Researcher: Which part of the target does this binder cover? The target is a VWFA domain-containing protein, possibly one domain of it, and the binder is a 72-residue minibinder built from three helices.

Target sequence: MEKIEEEGTLYIEELMNEIDANVRELVDTFRFLLKYQILFKGTGIEFAGLREYVPEQDDASRIDWKASLRSKKLYVKQFEDERDLDVYIVLDVSNSMLFGTQEKLKSEYAAVVAGTIAYAAVESGDNVGFAMFGDDVRIALDPVGDISQYYKILRYMVDPRYYGGGCNLADSLSYLINIIAERTILFIISDFIGIGRGWEDSLKMMGGKLDRVVGIMIRDVRDSFLPKGIGSMRLSDPFSDKVLTVDLDEVSEEFERVARKQEDKIEGEFRDSGMGFVKIYTNEPFVKPLVNYLELSEL

Starting binder: SEEIQLAFYLQQYVFLKGEEIFKKKDKGEATEKDEKKLEKLKAMAGVLEDMFEANGIPLSEDTKEIFKKLES

This is the structural model for those sequences.
């Protein structure tokens, strides 16, 4: 149906404009965090990186003598930070993502988030890989550090043919764990609705393999809050004369509670495995919440 | 439509609340109030299922499982 393109994805020019509007602050954050804060905390580099300089074995031309005179730990961190890092982005493109009540659908908003991360990774000198998943992994790109990879990712994200269908996070993670390298920071972008069973174990296995996993939960306000103060509404059964009256005020209160409980359970699965987690609503800017989370890192 | 959009969000309510109550039933902790809520959820699930079918919108596998439990 032609309306899927208008309802499910942004046009390429629109997507690029949205990414441009968000990218500057995130690029600066990625340069700092990828080189020091995230990698350092996620890899245990500080405990493994206390190594004496050994003349004749280490390249003395790589010593920053000014930094070494002021901080011996800075010398070790600078040596480890010379490695390229893989950033991998996994985007949920299933049916639940194609809904929303705000300016952007969850799928459109998530594409801006994914594209902004991809651009920031390339600008920071890192490699970026990308996958789209629903019931299965629909595309998967190996990490590449060239700006052409960013444009390739955008081209996939604006193609409505990759969107829709069910969601199986467990199967998708089980596939991806075989192709994503160990020294990788993984971002999982999803509304985490209807994702299937068994994903918790698959997530733990992924976290055990990779340097860092960050869950980015994209929610529409109606995923967490139903309208209040409307009272009762009627639902008409299309196949009978049955009409069901629903007390939206009662449902709204209970929904808010059970939705938050489910959100907290998902967040807990990430946190209990030492992973990052950020919840973002489609009616709010995403860069500051993401930057704040990355800078504050869970302890 | 507005009605089908509301049905989409209500099916998530039925799923989450139903899952909560079935978890309580598995532990033997379900109350009479919980049983009354299940009857309301069952009625909602029936109408929502028909609305999704009429519009060609599939339910997720997790939601199908809970809706099936509500029928029994």
């Amino acid at each position: 149906m032609e309306k899927i393109e208008e309802e499910g994805t942004l046009y390429i020019e629109e997507l690029m404009n949205e990414i441009d509007a968000n990218v500057r602050e995130l690029v600066d954050t990625f340069r700092f965090l990828l080189k020091y804060q995230i990698l350092f905390k996620g890899t245990g580099i500080e405990f493994a990186g206390l190594r004496e300089y050994v003349p004749e074995q280490d390249d003395a031309s790589r010593i920053d003598w000014k930094a070494s005179l002021r901080s011996k730990k800075l010398y070790v961190k600078q040596f480890e930070d010379e490695r390229d890092l893989d950033v991998y982005i996994v985007l949920d493109v299933s049916n639940s993502m194609l809904f929303g009540t705000q300016e952007k659908l969850k799928s459109e908003y998530a594409a801006v988030v994914a594209g902004t991360i991809a651009y920031a990774a390339v600008e920071s000198g890192d490699n970026v890989g990308f996958a789209m998943f629903g019931d299965d992994v629909r595309i998967a790109l190996d990490p590449v550090g060239d700006i052409s990879q960013y444009y390739k990712i955008l081209r996939y994200m604006v193609d409505p043919r990759y969107y829709g269908g069910g969601c199986n996070l467990a199967d998708s993670l089980s596939y991806l764990i075989n192709i994503i390298a160990e020294r990788t920071i993984l971002f999982i972008i999803s509304d985490f609705i209807g994702i299937g069973r068994g994903w918790e174990d698959s997530l733990k296995m992924m976290g055990g393999k990779l340097d860092r996993v960050v869950g980015i939960m994209i929610r529409d306000v109606r995923d967490s809050f139903l309208p209040k103060g409307i009272g009762s509404m009627r639902l008409s059964d299309p196949f009978s004369d049955k009409v069901l009256t629903v007390d939206l005020d009662e449902v709204s209160e209970e929904f808010e509670r059970v939705a938050r409980k489910q959100e907290d359970k998902i967040e807990g699965e990430f946190r209990d495995s030492g992973m990052g987690f950020v919840k973002i609503y489609t009616n709010e800017p995403f860069v500051k919440p993401l930057v704040n989370y990355l800078e504050l890192s869970e302890l | 439509s507005e009605e089908i959009q509301l049905a989409f969000y209500l099916q998530q309510y039925v799923f989450l609340k139903g899952e909560e109550i079935f978890k309580k039933k598995d532990k033997g902790e379900a109350t009479e109030k919980d049983e009354k809520k299940l009857e309301k959820l069952k009625a909602m699930a029936g109408v929502l299922e028909d609305m999704f079918e009429a519009n060609g919108i599939p339910l997720s596998e997790d939601t199908k499982e809970i809706f099936k439990k509500l029928e029994s």

Modeller: The surface has three parts. A target helix running from E250 to Q262 carries both acids and bases, the neighbouring strands offer greasy side chains such as M233, L235 and V246, and several loops, including those at F99 and R222, frame the rest. The binder's helix 1 lies across much of this, with Y13 and L16 against the target helix and F8 against F99. Helix 2 covers the strands and the loop at D237, while helix 3 reaches R197. Every structure and every binding outcome here is computed; none has been measured. The incumbent is the best design so far, and each step is compared with it.

Researcher: Step one makes a single change in helix 1, L6M. L6 sits against M233, L235 and L248. What happens?

Modeller: Binding is predicted to stay about the same, so the starting design remains the incumbent. M6 keeps M233 and L248 and picks up P227, while L235 drops away. The likely reason is that both side chains are greasy and similar in size, so one can stand in for the other.

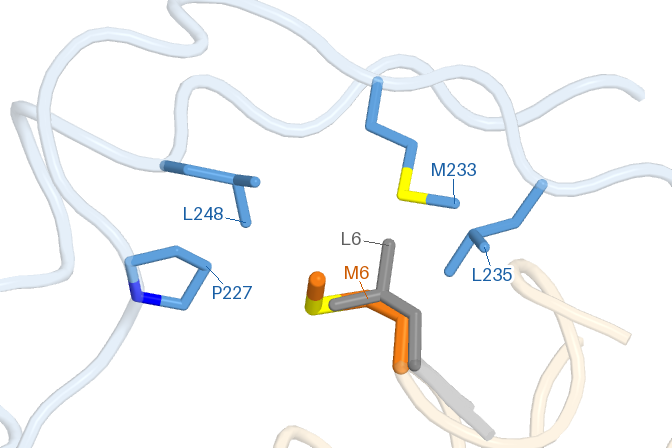
L6M in close-up, with target residues P227, M233, L235 and L248 in blue, the old side chain in gray and the new one in orange. In every panel, a dashed line is a polar contact in that particular model; the description keeps to bonds found in a majority of the models.

Researcher: Step two goes back to L6 and tries Y9H, also in helix 1. Y9 lies against T101, R222 and L226. What does histidine do there?

Modeller: It is predicted to improve binding, and Y9H becomes part of the incumbent. H9 gives up T101 and L226, keeps R222, and gains D223 with an H-bond. A polar ring probably suits that acidic neighbour. Elsewhere in the model, the binder's K40 also forms a salt bridge with E250, so H9's own contacts may not be the whole story.

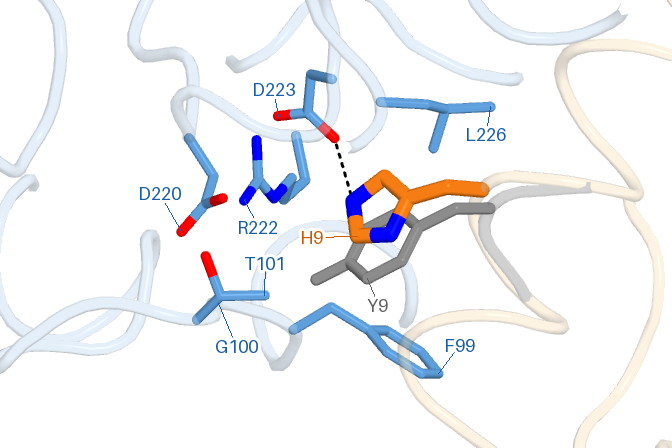
Y9H in close-up, with target residues F99, G100, T101, D220, R222, D223 and L226.

Researcher: Step three is F8L, one residue before H9. F8 touches S96 and F99. Does leucine serve as well?

Modeller: No, the change is predicted to impair binding, and F8 stays. L8 still meets F99 but loses S96. Leucine is smaller and has no aromatic ring, which probably leaves the loop less well covered. The K40 salt bridge with E250 disappears as well.

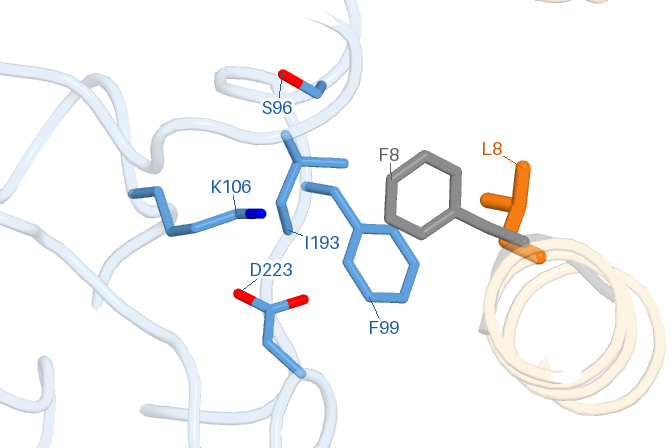
F8L in close-up, with target residues S96, F99, K106, I193 and D223.

Researcher: Step four combines three changes: L6M again, D50N in helix 2 and P58A in the loop before helix 3. D50 sits by P238 and F239, with its negative charge close to that of D237. P58 only grazes N95.

Modeller: Together they are predicted to improve binding, and all three join Y9H in the incumbent. N50 keeps the same three neighbours and now has an H-bond to D237. Removing a negative charge beside another acid is a plausible help. M6 touches P227 and M233, and A58 meets N95 as lightly as P58 did. L6M made little difference by itself in the starting design, but neither D50N nor P58A has been tested alone, so the gain can't be assigned.

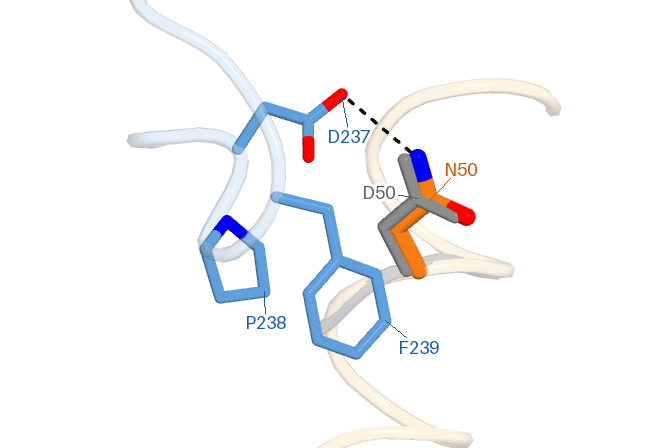
D50N in close-up, with target residues D237, P238 and F239.

Researcher: Step five is another trio: H9M and Q12N in helix 1, and T63I in helix 3. In the incumbent, H9 has H-bonds to D223 and to the backbone of R222, and also touches F255. Q12 lies against I193, and T63 has no steady contact.

Modeller: The trio is predicted to impair binding, so none of it is kept. M9 loses both H-bonds and turns to F99, R222 and L226. N12 makes only light contacts, whereas I63 gains G194. The lost polar contacts at position 9 may matter, but this step can't separate them from the other two changes.

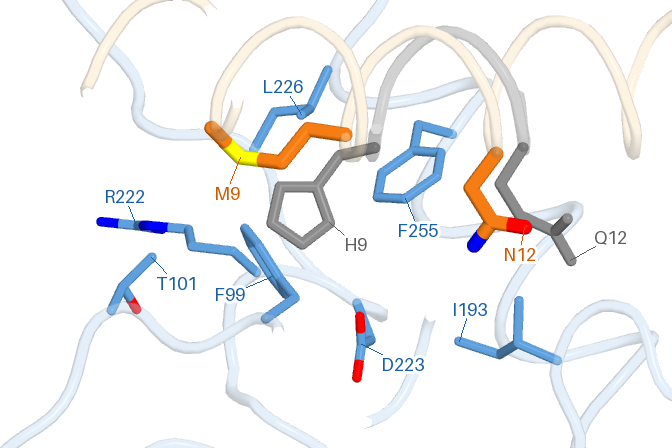
H9M and Q12N in close-up, with target residues F99, T101, I193, R222, D223, L226 and F255.

Researcher: Step six is Q5A, near the start of helix 1. Q5 rests against F99, G100 and T101, and its side chain has an H-bond to the backbone of G100. How much does that side chain count for?

Modeller: A great deal, it seems: the change is predicted to impair binding severely, and Q5 stays. A5 retains only a faint touch on F99. Alanine is too short and nonpolar to replace either the coverage or the H-bond, which probably explains much of the drop. H9 also loses D223 in this model.

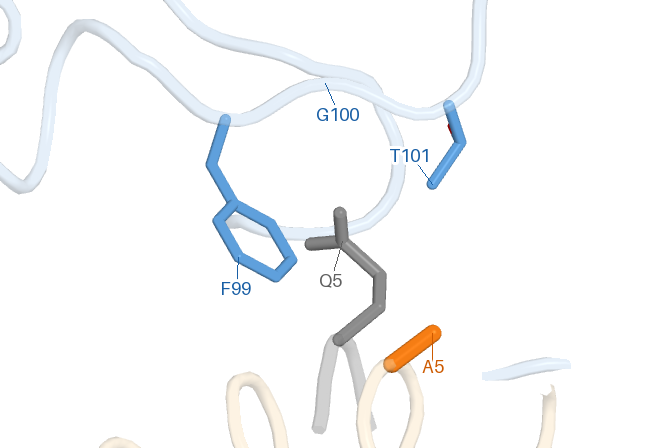
Q5A in close-up, with target residues F99, G100 and T101.

Researcher: Step seven is L16W, farther along helix 1. L16 nestles against V258 and Q262 on the target helix. Does a much larger side chain find more to hold?

Modeller: It finds more, yet it is predicted to impair binding, and L16 stays. W16 adds F255 and A259 to the old pair. Meanwhile Q5 loses G100, and H9 loses F255 and its H-bond to D223. Perhaps the bulk of tryptophan disturbs the rest of helix 1, though the contacts alone don't prove it.

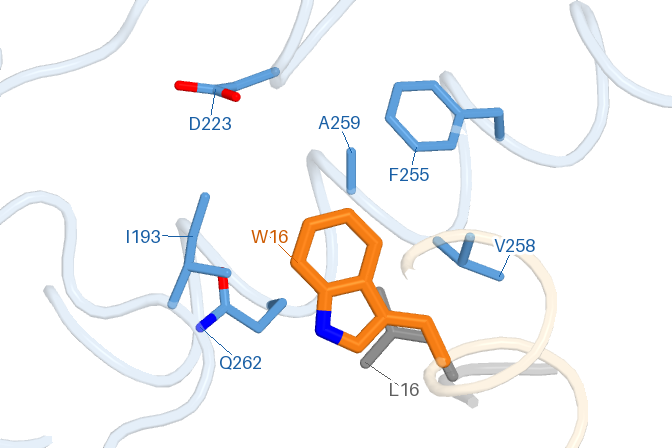
L16W in close-up, with target residues I193, D223, F255, V258, A259 and Q262.

Researcher: Step eight returns to position 8 with F8H. Histidine keeps a ring but is more polar. Is the ring enough?

Modeller: Apparently not; F8H is predicted to impair binding, and the incumbent stands. H8 holds F99 and loses S96. A smaller, more polar ring is probably a weaker partner for F99 than phenylalanine is. Y13 and L16 each gain a contact on the target helix, but that doesn't rescue the prediction.

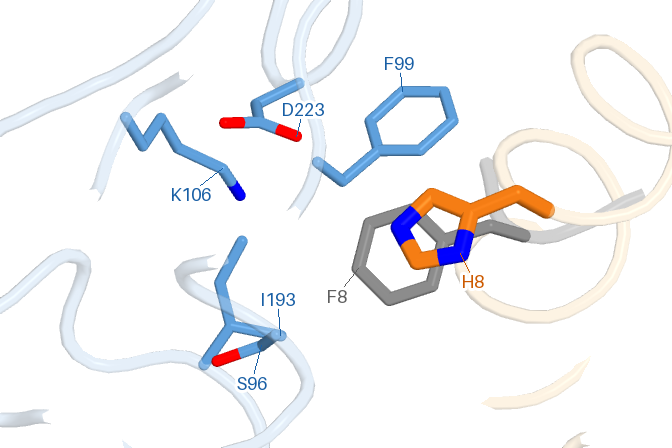
F8H in close-up, with target residues S96, F99, K106, I193 and D223.

Researcher: Step nine tries F8V, which is greasy but short. What becomes of the contacts with S96 and F99?

Modeller: Both vanish, and binding is predicted to be impaired, so F8 remains. V8 has no steady contact with the target at all. Valine is probably too small to fill the space phenylalanine occupies. Q5 also loses G100 and T101, and H9 loses its H-bond to D223.

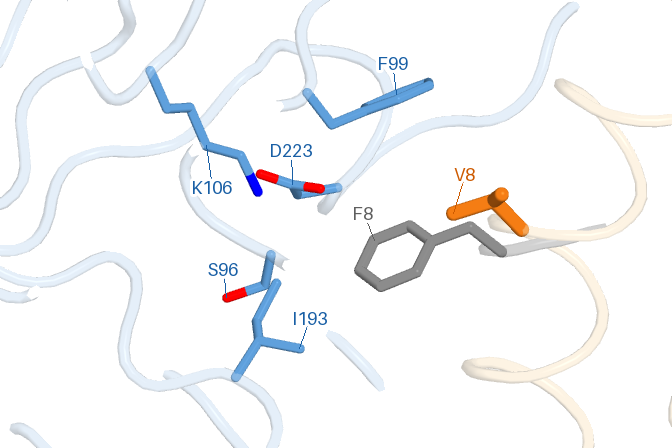
F8V in close-up, with target residues S96, F99, K106, I193 and D223.

Researcher: Step ten joins F8Y and Y13L in helix 1 with D62K in helix 3. Y13 has an H-bond to E254 and also touches F255 and V258. D62 forms a salt bridge with R197 and lies beside G196.

Modeller: The three together are predicted to impair binding severely, and all are dropped. Y8 keeps both S96 and F99, so its contacts give no sign of trouble. L13 can't make the H-bond to E254, and K62 puts a positive charge beside R197 in place of a salt bridge. Those two losses are reasonable suspects, but no step tests any of the three changes alone.

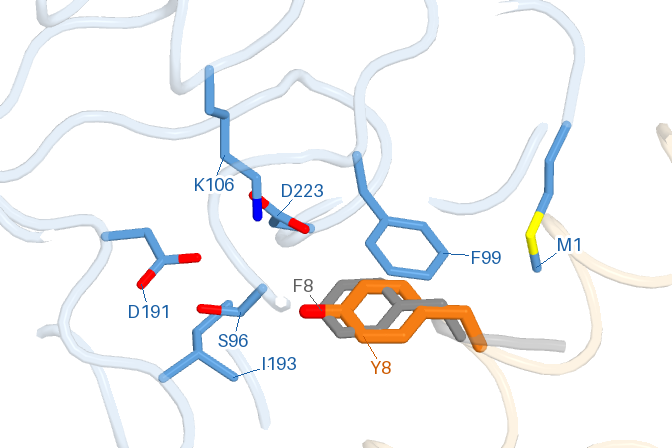
F8Y in close-up, with target residues M1, S96, F99, K106, D191, I193 and D223.

Researcher: Step eleven changes Q5D and M6V in helix 1, plus E65M in helix 3. E65 has a salt bridge with R197. How does this set fare?

Modeller: Badly: binding is predicted to be severely impaired, and the incumbent keeps Q5, M6 and E65. D5 loses the H-bond to G100 and just brushes F99. V6 keeps M233 but not P227, and M65 still lies against R197 without the salt bridge. Since Q5A alone was predicted to be very harmful, losing glutamine probably contributes here too. The shares of the other two are unknown.

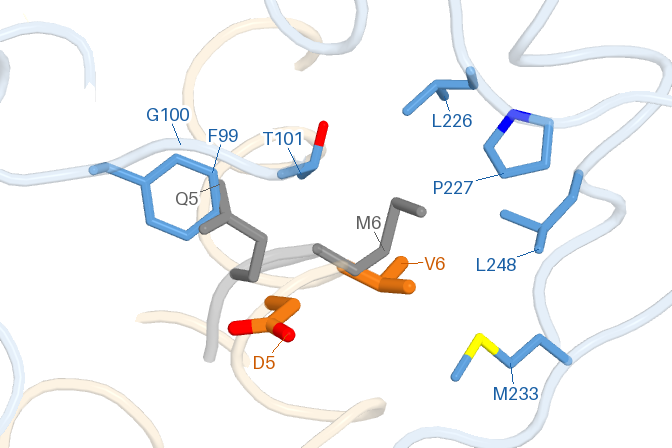
Q5D and M6V in close-up, with target residues F99, G100, T101, L226, P227, M233 and L248.

Researcher: Step twelve tests H9M by itself. What does that say about position 9?

Modeller: By itself the change is predicted to impair binding, so H9 stays. M9 contacts R222, L226 and P227, but both H-bonds are gone, along with D223 and F255. Methionine can't replace histidine's polar contacts, which is the likeliest reason. Q5 and F8 also lose some of their hold on the loop from S96 to T101.

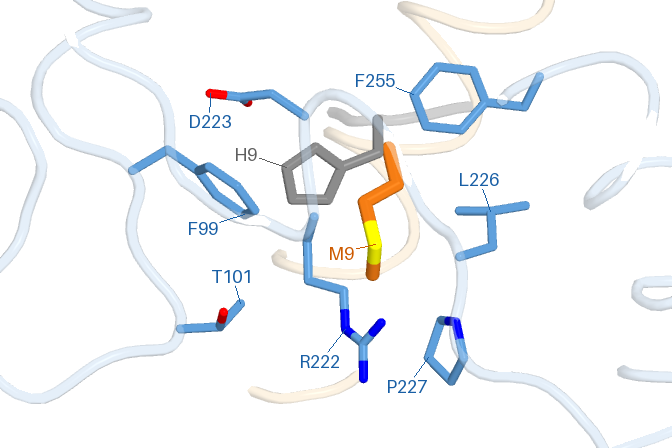
H9M in close-up, with target residues F99, T101, R222, D223, L226, P227 and F255.

Researcher: Step thirteen groups Q12N and K17R in helix 1 with K37T in helix 2. K17 and K37 each form a salt bridge with E254, though K17 also sits near the like charge of R257.

Modeller: Binding is predicted to come out about level, so the incumbent is unchanged. N12 touches I193 and Q262 only lightly. R17 keeps the salt bridge, as expected when one positive side chain replaces another, and T37 loses its contact. E19 gains a salt bridge with R197, which might offset that loss, but the grouping hides any individual effects.

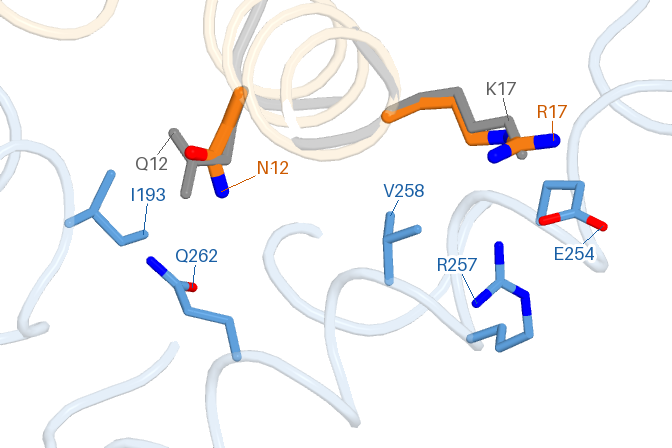
K17R and Q12N in close-up, with target residues I193, E254, R257, V258 and Q262.

Researcher: Step fourteen is E3D, close to the beginning of helix 1. E3 has only a light touch on M233. Does a shorter acid matter?

Modeller: Hardly: predicted binding is about the same, and E3 stays. D3 has no steady contact. With so little to lose and the charge unchanged, a neutral result is reasonable.

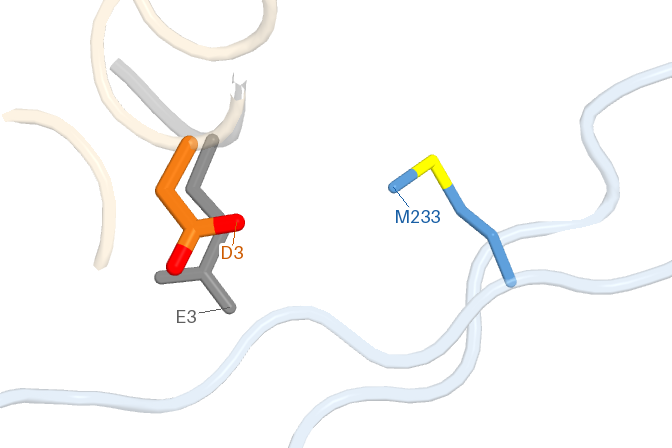
E3D in close-up, with target residue M233.

Researcher: Step fifteen combines M6F and L10Q in helix 1 with E53D in helix 2. M6 touches P227 and M233, L10 is only lightly in contact with L235, and E53 lies against F239.

Modeller: The set is predicted to impair binding severely, and the incumbent stands. Oddly, F6 reaches M233, L235, V246 and L248, Q10 gains firmer contact with L235, and D53 keeps F239. Q5 loses T101 and M44 loses V246, but these contacts don't explain so large a drop, nor do they show which change is responsible.

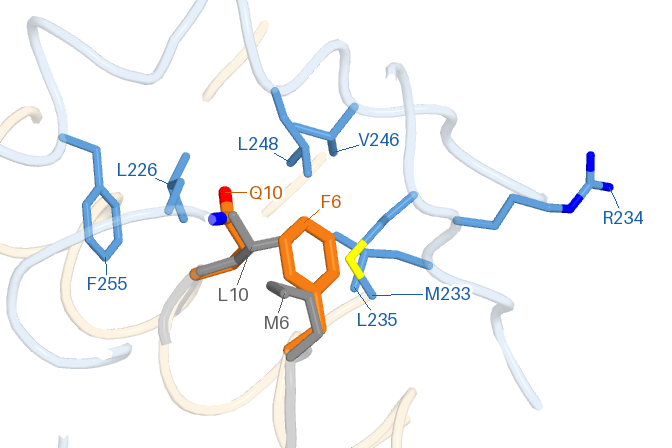
M6F and L10Q in close-up, with target residues L226, M233, R234, L235, V246, L248 and F255.

Researcher: Step sixteen is Q12F, in the middle of helix 1. Q12 leans on I193. Does a large aromatic side chain add anything?

Modeller: Contact, but no clear gain: binding is predicted to be about the same, and Q12 stays. F12 keeps I193 and adds F255. H9 loses F255 at the same time, so the new contact may simply replace an old one.

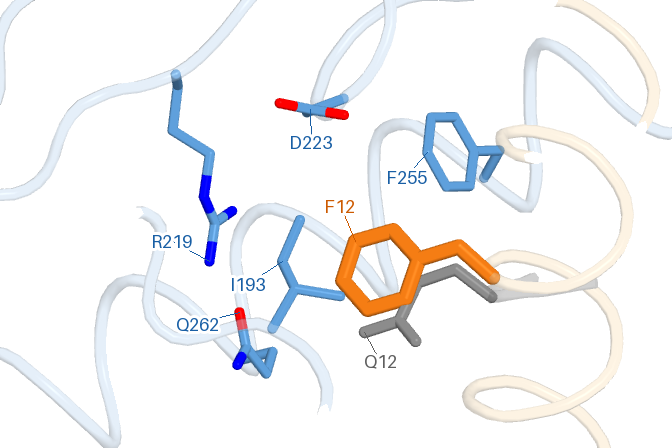
Q12F in close-up, with target residues I193, R219, D223, F255 and Q262.

Researcher: Which design is the overall best, and how does it compare with the start?

Modeller: It is the incumbent from step four, carrying L6M, Y9H, D50N and P58A. Its binding is predicted to be far better than that of the starting design.

Final binder: SEEIQMAFHLQQYVFLKGEEIFKKKDKGEATEKDEKKLEKLKAMAGVLENMFEANGIALSEDTKEIFKKLES

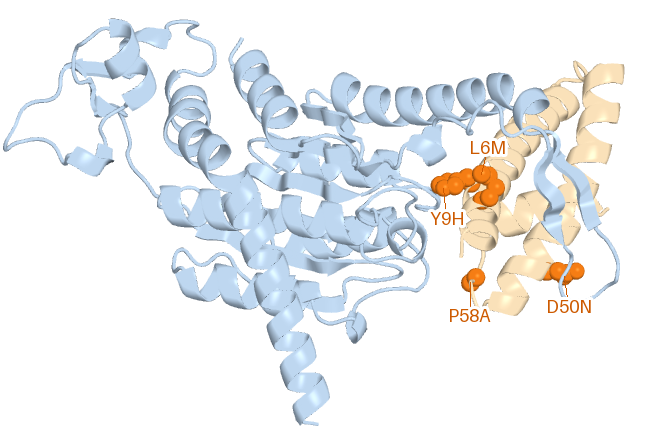
The whole final complex, with the target in pale blue, the binder in pale orange and the side chains that differ from the start as orange spheres.

Researcher: What does this target want from a binder?

Modeller: The predictions favor a helix 1 that fits the loops closely. Position 5 wants glutamine, long and polar enough to cover F99 to T101 and bond to the backbone of G100; alanine is much worse, and aspartate fails in company. Position 8 wants phenylalanine against S96 and F99. Leucine, histidine and valine all do worse, while tyrosine remains unresolved. Position 9 favors histidine, beside R222 and D223, over tyrosine or methionine.

Against the target helix, leucine at 16 is preferred to tryptophan, so more contact isn't always better. Y13 bonds to E254, but its value hasn't been isolated. Position 6 accepts leucine or methionine; valine and phenylalanine appear only in losing groups. Positions 3 and 12 look tolerant, as E3D and Q12F change little.

Charge deserves care. Asparagine at 50 avoids placing an acid beside D237, though its benefit is shared with two other changes. Acids at 62 and 65 pair with R197, and replacing them appears only in poor combinations. The predictions favor keeping those pairings, and avoiding short side chains at 5 and 8 or a bulky one at 16.